Q: What is the target, and what is the starting design?

A: The target is a DUF4352 domain-containing protein from Hydrogenibacillus schlegelii: MMKRWKWVMTIASLAFVLPACSTLSDRVGPSHDQATQTEAEQGSQAEPQAGTAENRPDKENRSATAPTKKPPSKGKRQFPYTLDLDLQQSHPNGSTVTLHKLTADEKYIKIEFEAVQSAGTTLLSRSWNDVKYKPSLIDDTGFAYKYIDPAKNQDLRIDRGQMLSGTLVFYGKLKDEAKTLTLTFNKEYEYEKDSNSTWNPYYQFTIDLSN

The binder is an antibody Fv: VH: EVQLVESGGGLIQPGGSLRLSCVVSGFTVSTRPISWIRQAPGKGLEWVSVILPMDFTVYADSVKGRFTISRDSSQNTLYLQMNSLRAEDTAVYYCARLSIYRDAWGQGTLVTVSS VL: DIQMTQSPSPLSASVGDRVTITCQASQDIDKYLNWYQQKPGKAPKLLIHDASSLHAGVPSRFSGSGSGTDFTFTISSLQPEDIATYYCQQHRQIELTFGGGTKVEIK

Structure prediction before any mutation:
Amino acid sequence: MMKRWKWVMTIASLAFVLPACSTLSDRVGPSHDQATQTEAEQGSQAEPQAGTAENRPDKENRSATAPTKKPPSKGKRQFPYTLDLDLQQSHPNGSTVTLHKLTADEKYIKIEFEAVQSAGTTLLSRSWNDVKYKPSLIDDTGFAYKYIDPAKNQDLRIDRGQMLSGTLVFYGKLKDEAKTLTLTFNKEYEYEKDSNSTWNPYYQFTIDLSN
Amino acid sequence: EVQLVESGGGLIQPGGSLRLSCVVSGFTVSTRPISWIRQAPGKGLEWVSVILPMDFTVYADSVKGRFTISRDSSQNTLYLQMNSLRAEDTAVYYCARLSIYRDAWGQGTLVTVSS
Amino acid sequence: DIQMTQSPSPLSASVGDRVTITCQASQDIDKYLNWYQQKPGKAPKLLIHDASSLHAGVPSRFSGSGSGTDFTFTISSLQPEDIATYYCQQHRQIELTFGGGTKVEIK
Repeated sequence: MMKRWKWVMTIASLAFVLPACSTLSDRVGPSHDQATQTEAEQGSQAEPQAGTAENRPDKENRSATAPTKKPPSKGKRQFPYTLDLDLQQSHPNGSTVTLHKLTADEKYIKIEFEAVQSAGTTLLSRSWNDVKYKPSLIDDTGFAYKYIDPAKNQDLRIDRGQMLSGTLVFYGKLKDEAKTLTLTFNKEYEYEKDSNSTWNPYYQFTIDLSN
Repeated sequence: EVQLVESGGGLIQPGGSLRLSCVVSGFTVSTRPISWIRQAPGKGLEWVSVILPMDFTVYADSVKGRFTISRDSSQNTLYLQMNSLRAEDTAVYYCARLSIYRDAWGQGTLVTVSS
Repeated sequence: DIQMTQSPSPLSASVGDRVTITCQASQDIDKYLNWYQQKPGKAPKLLIHDASSLHAGVPSRFSGSGSGTDFTFTISSLQPEDIATYYCQQHRQIELTFGGGTKVEIK
């Protein structure tokens, strides 16, 4: 029953502490940029497939007539799985988010990230117990991995002039057949994606799971 | 491969102006925060300025009002315009992508401000 | 403006010694502290980010710890190639600041 007053207080706080689009008074850099350059930073610098080096020692591939032992390793992902990402997007609200590395084991998918806010305040998540306000990770088979809140800064809040780095943690084993992951911040706020004053910048990253 | 190459350093009198260039290859200059860092001879490192995506700029207090960071995306080049130079601006100037995962620095260019 | 104070400076040690450098921030910077190595005539090289995370390719004899205002950098067994100046650097704020540096020499 009582979640109501938590919600009310949170909404009032957001509306109330939204100090008039704090137009940057002292950091006046021009803010216009068509910051859609995300694929240039694609892990094409993919030195990180170091994890795949662990997979070299399959010496008994000579057991050819094991019909159950087809080379399913073509479709089977080896864990731990590591992918160098180097994906970056910027938002008109003055924030920038960079995804650096994905690591997956039998239970978790972890995405190391960095963010900065130069002009206002950004929330990339909510401490609220409501999954629709959390970062979303969904693969191309439609499977949604469950977000796990960090111990500190559960809103993933970045105030003006601050940097944030951390690890997004999702529960679930990365599916062998998944070819892409879509990571979305502020999914419920897509209608604000062009706002330069929002606290809830919409971000969507596509991660290509090359083998 | 990532490369940052600074140029434009030299000897200048106090009160003069100088423009440094940093030619970047291996990534697009407009999509990453890129900084200028300087090091006076025999001294430690001092951050000078950064330009962020969307052209947000931030400066160290010691250079505010005198230095301007900018970039030209068509030439993939970062600039530092230095005006009203002082003896204490004498340093090797590095351009760098300060990234906790993809940190990259140039070799530096020397600026000497002396009568 | 966040001031960073390093000690000791300078430091002499023998090959094989455990070397410890400390860094203190003038205010709480959480985990947002990096360690750089700079050899003479070269640009700095990132060794450790966010207090304790080893940068790619960095030997495991380097380590870091701490949070808040007090941070420690350790070389578990000093090698001849570790002769360099080491800097801490906070990145809690966009306005970055470095410590004054610790020059490490072999006795």

Its residues are marked HC (heavy chain) or LC (light chain) and numbered sequentially along each chain; unmarked residues belong to the target. All structures here are modeled, so every binding effect is a prediction.

Q: How does it sit?

A: HC R32 and HC R102 form salt bridges with D86, HC F56 rests against G94, S118 and A119, and HC Y101 against H100 and E112. The light chain hydrogen-bonds to G161, M163 and S165, while LC D30 pairs with K152.

Q: If HC P53V were the only difference from the starting design, our reference, would predicted binding remain the same?

A: No, it would fall sharply. This CDR-H2 proline only grazes Q88, S90 and T96. Valine packs against S90 and T96, but the pose shifts, perhaps because proline's rigid ring shapes the loop.

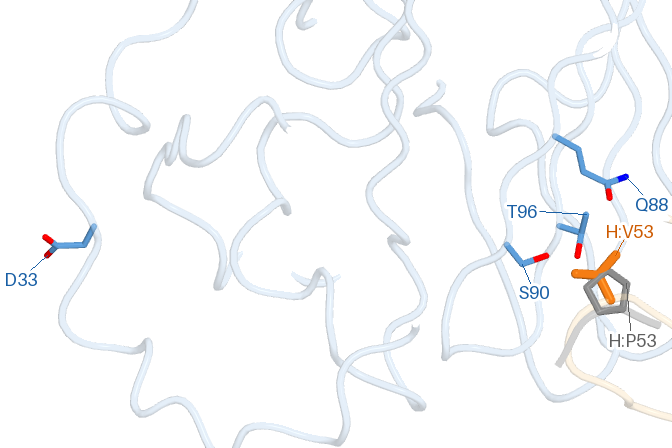
HC P53V near Q88, S90 and T96, with the old side chain gray, the new one orange and target residues blue. Throughout, dashed lines are the polar contacts of just the one model drawn; the description keeps to bonds found in a majority of the models.

Q: Hypothetically, would LC R92F make binding worse or better?

A: Far worse, by prediction. In CDR-L3, the arginine hydrogen-bonds to M163's backbone through both its main chain and side chain. Phenylalanine yields no reliable pose, so its contacts are unknown.

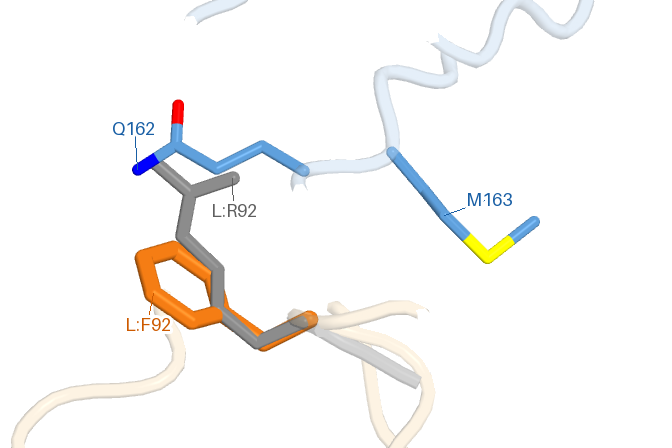
LC R92F, overlaid on the earlier pose, beside Q162 and M163.

Q: Evaluate LC E95L: better binder, worse or equivalent?

A: A better predicted binder, and the new reference. Neither residue keeps a stable target contact from this CDR-L3 position. The pose shifts, but the contacts don't explain the gain.

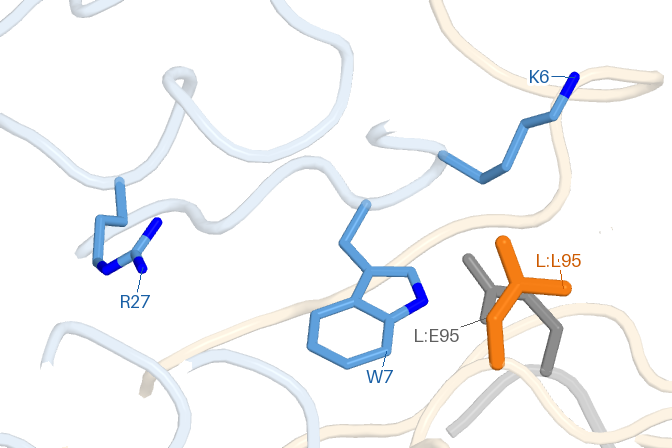
LC E95L with K6, W7 and R27.

Q: Tell me if HC Y101D compromises binding.

A: Yes, severely, the model predicts. The CDR-H3 tyrosine lies against H100 and E112 and hydrogen-bonds to E112. Aspartate holds none of these contacts, and the antibody sits differently. Losing the broad ring probably hurts, and a negative charge near E112 may add to it.

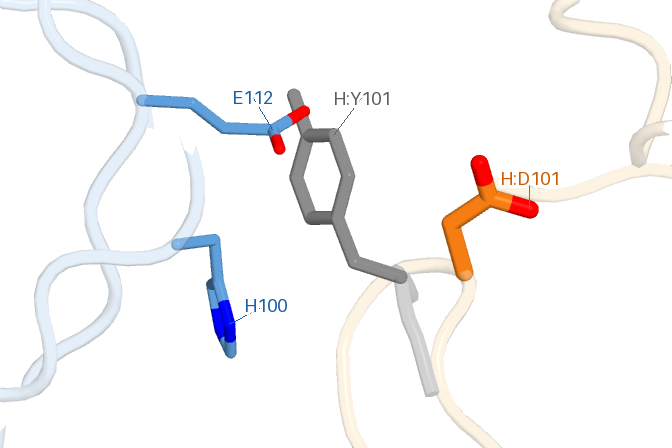
HC Y101D beside H100 and E112.

Q: Does HC M54L compromise recognition of the target?

A: No, predicted recognition is about the same, so the reference stands. In CDR-H2, methionine touches S90, H91 and P92, whereas leucine touches only S90 in a shifted pose. The extra reach seems dispensable.

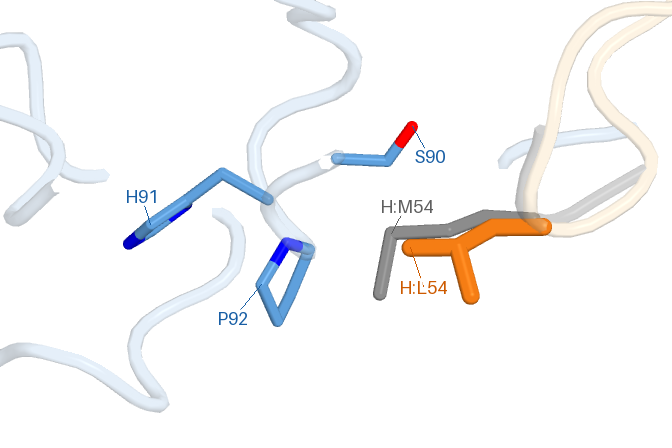
HC M54L near S90, H91 and P92, with the old binder overlaid on the new pose.

Q: With HC P53D alone, would binding remain the same?

A: No, it is expected to decrease. Aspartate replaces proline's faint contacts with packing and a hydrogen bond at S90, but the pose shifts and HC M54 loses touch with the target's H91. As with valine, added contact apparently cannot make up for the proline.

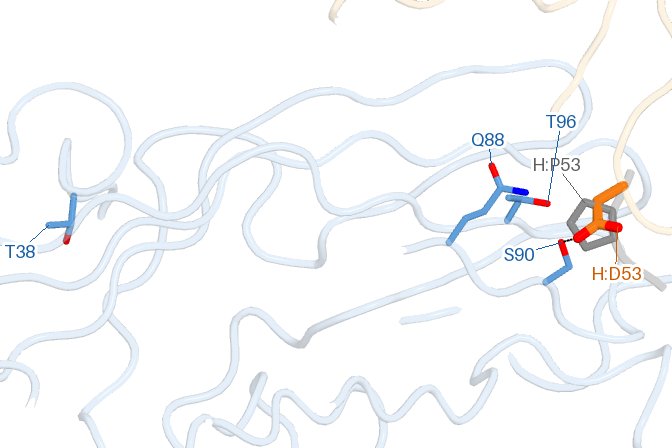
HC P53D near Q88, S90 and T96.

Q: Would HC L52S with HC Y59R make binding worse or better?

A: Much worse, the model suggests. Both are in CDR-H2, where the leucine brushes S118 and the tyrosine packs against V8. With a small polar residue and a charged one in their places, no dependable pose emerges. Neither substitution can be blamed individually.

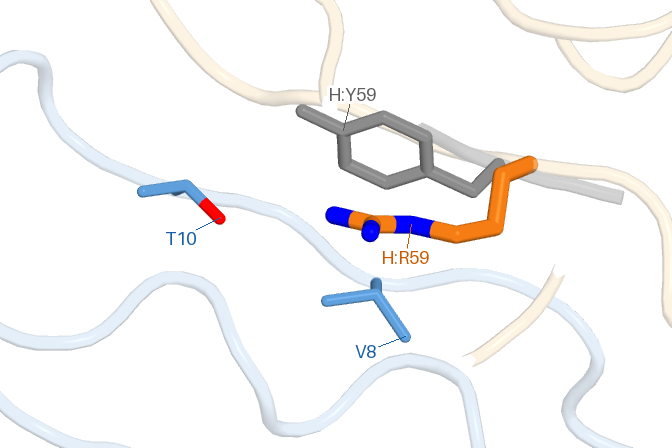
HC Y59R, overlaid on the earlier pose, near V8 and T10.

Q: How does LC Y32F rate: better, worse or equivalent?

A: Better in the prediction, so it joins LC E95L in the reference. The CDR-L1 ring still packs against L164 and S165 in a shifted pose, though the hydrogen bond to S165's backbone is gone. The ring seems to be what counts; the hydroxyl may cost more to bury than its bond repays.

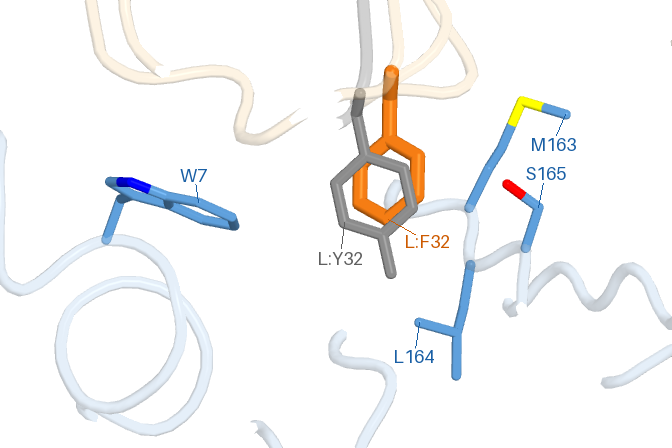
LC Y32F beside M163, L164 and S165.

Q: Tell me whether LC R92Y compromises binding.

A: Yes, predicted binding weakens. Tyrosine keeps the main-chain bond to M163 and adds a hydrogen bond to Q162, but loses arginine's side-chain bond to M163, and the pose shifts. Given phenylalanine's result, a flexible polar side chain may fit here better than a ring.

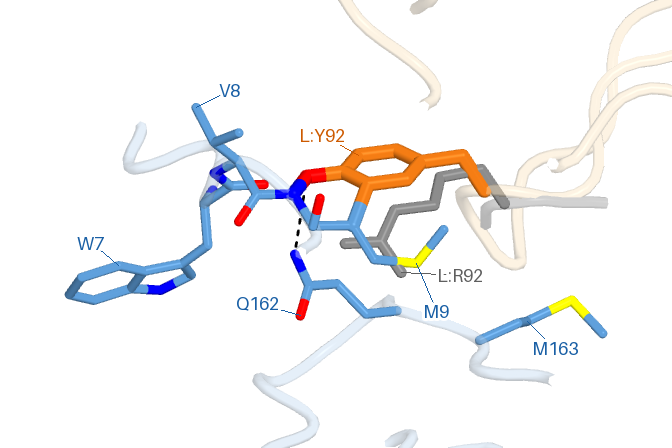
LC R92Y beside Q162 and M163.

Q: Do HC T31Y and HC Y101G together compromise recognition?

A: Yes, modeled recognition suffers greatly. In CDR-H1, threonine hardly meets Q88, while tyrosine makes a backbone hydrogen bond to it. Glycine in CDR-H3 gives up the contacts with H100 and E112, and the pose changes. The earlier aspartate result casts suspicion on losing HC Y101, but this candidate cannot separate the two effects.

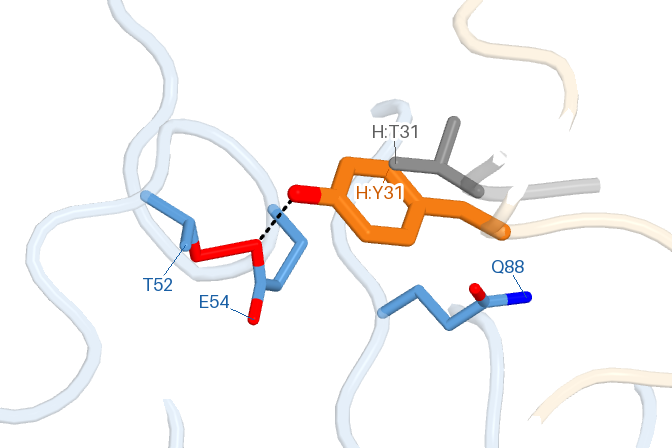
HC T31Y near T52, E54 and Q88, with the old binder overlaid on the new pose.

Q: If only LC D28E changed, would binding remain the same?

A: Yes, roughly, by prediction, and the reference stays. The pose shifts, but this CDR-L1 position keeps its charge and has no lasting target contact either way.

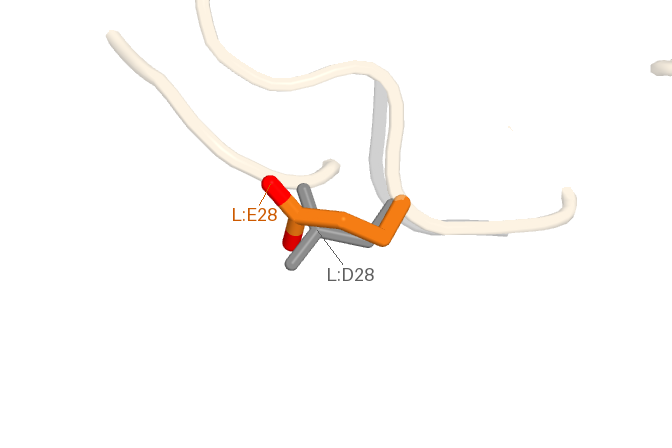
LC D28E, with the old binder overlaid on the new pose and no target residue close enough to draw.

Q: Would LC I94W make binding worse or better?

A: Far worse, as computed. The CDR-L3 isoleucine nestles against V116, S118 and G161. Tryptophan keeps the backbone bond to G161 but trades S118 for M163 as the pose shifts. Its double ring is probably too bulky for this spot.

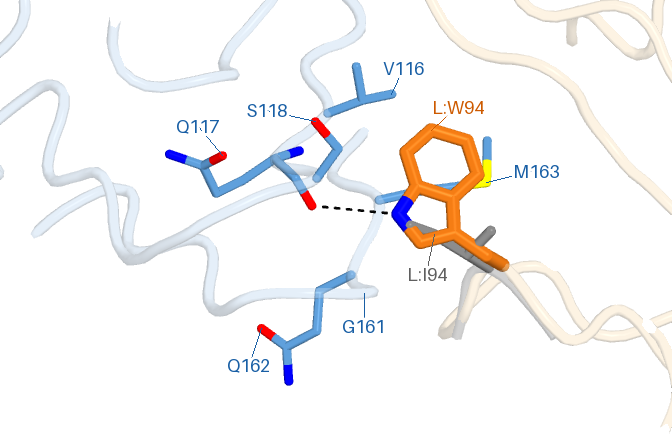
LC I94W near V116, S118, G161 and M163, with the old binder overlaid on the new pose.

Q: Evaluate HC M54L with LC H91R: better, worse or equivalent?

A: A better predicted binder, and both enter the reference. In CDR-L3, histidine only skims M163 and S165, whereas the longer, positively charged arginine forms a salt bridge with E114 and packs against M163. The pose shifts, and LC I94 also reaches M163. HC L54 keeps S90 but gives up P92. That substitution was neutral earlier, so arginine is the likelier contributor, though it is never added alone.

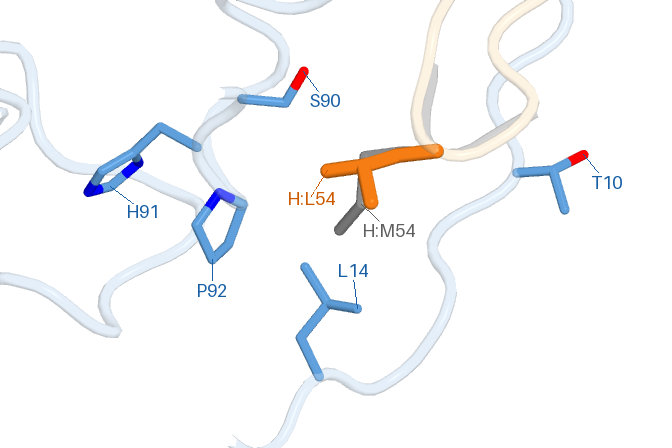
HC M54L near S90, H91 and P92, with the old binder overlaid on the new pose.

Q: Tell me if LC R91S compromises binding.

A: Yes, binding is predicted to drop. Serine loses the E114 salt bridge and scarcely reaches M163. In the shifted pose, HC Y101 gains a hydrogen bond to E112, while HC I100 loses contact with the target's H100. This supports a role for arginine's charge and reach.

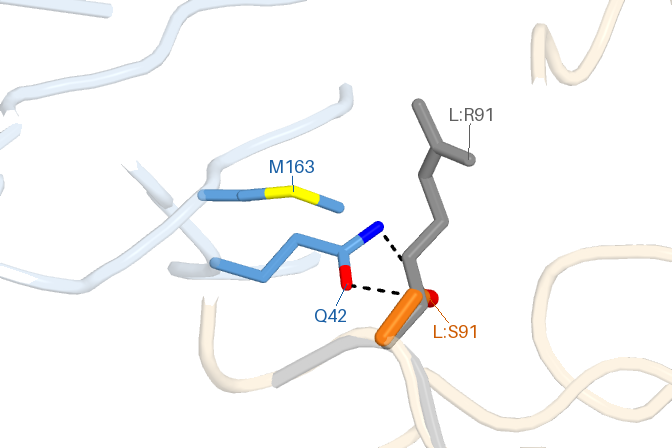
LC R91S with Q42 and M163, the old binder overlaid on the new pose.

Q: Which candidate is best overall?

A: The one carrying HC M54L, LC Y32F, LC H91R and LC E95L. It is predicted to bind far better than the starting design, with a confidently modeled interface: VH: EVQLVESGGGLIQPGGSLRLSCVVSGFTVSTRPISWIRQAPGKGLEWVSVILPLDFTVYADSVKGRFTISRDSSQNTLYLQMNSLRAEDTAVYYCARLSIYRDAWGQGTLVTVSS VL: DIQMTQSPSPLSASVGDRVTITCQASQDIDKFLNWYQQKPGKAPKLLIHDASSLHAGVPSRFSGSGSGTDFTFTISSLQPEDIATYYCQQRRQILLTFGGGTKVEIK

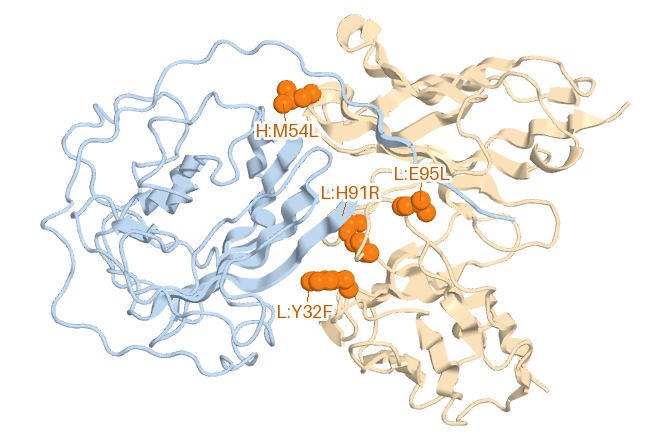
The final complex, with the target pale blue, the binder pale orange and side chains that differ from the start as orange spheres.

Q: What does this target want from a binder?

A: The predictions favor a long positive side chain at LC 91, facing E114, and aromatic rings at HC 101, against H100 and E112, and LC 32, against L164 and S165, where phenylalanine beats tyrosine. They favor isoleucine at LC 94 beside V116, arginine at LC 92 along M163's backbone, proline at HC 53 and, for unclear reasons, leucine at LC 95.

The salt bridges from HC R32 and HC R102 to D86 and from LC D30 to K152 persist, as does HC F56's packing, though no substitution tests them. HC 54 and LC 28 tolerate conservative swaps.

The predictions argue against rings at LC 92, tryptophan at LC 94, removing the ring at HC 101, and combining HC L52S with HC Y59R. An added hydrogen bond is not enough reason to expect a gain.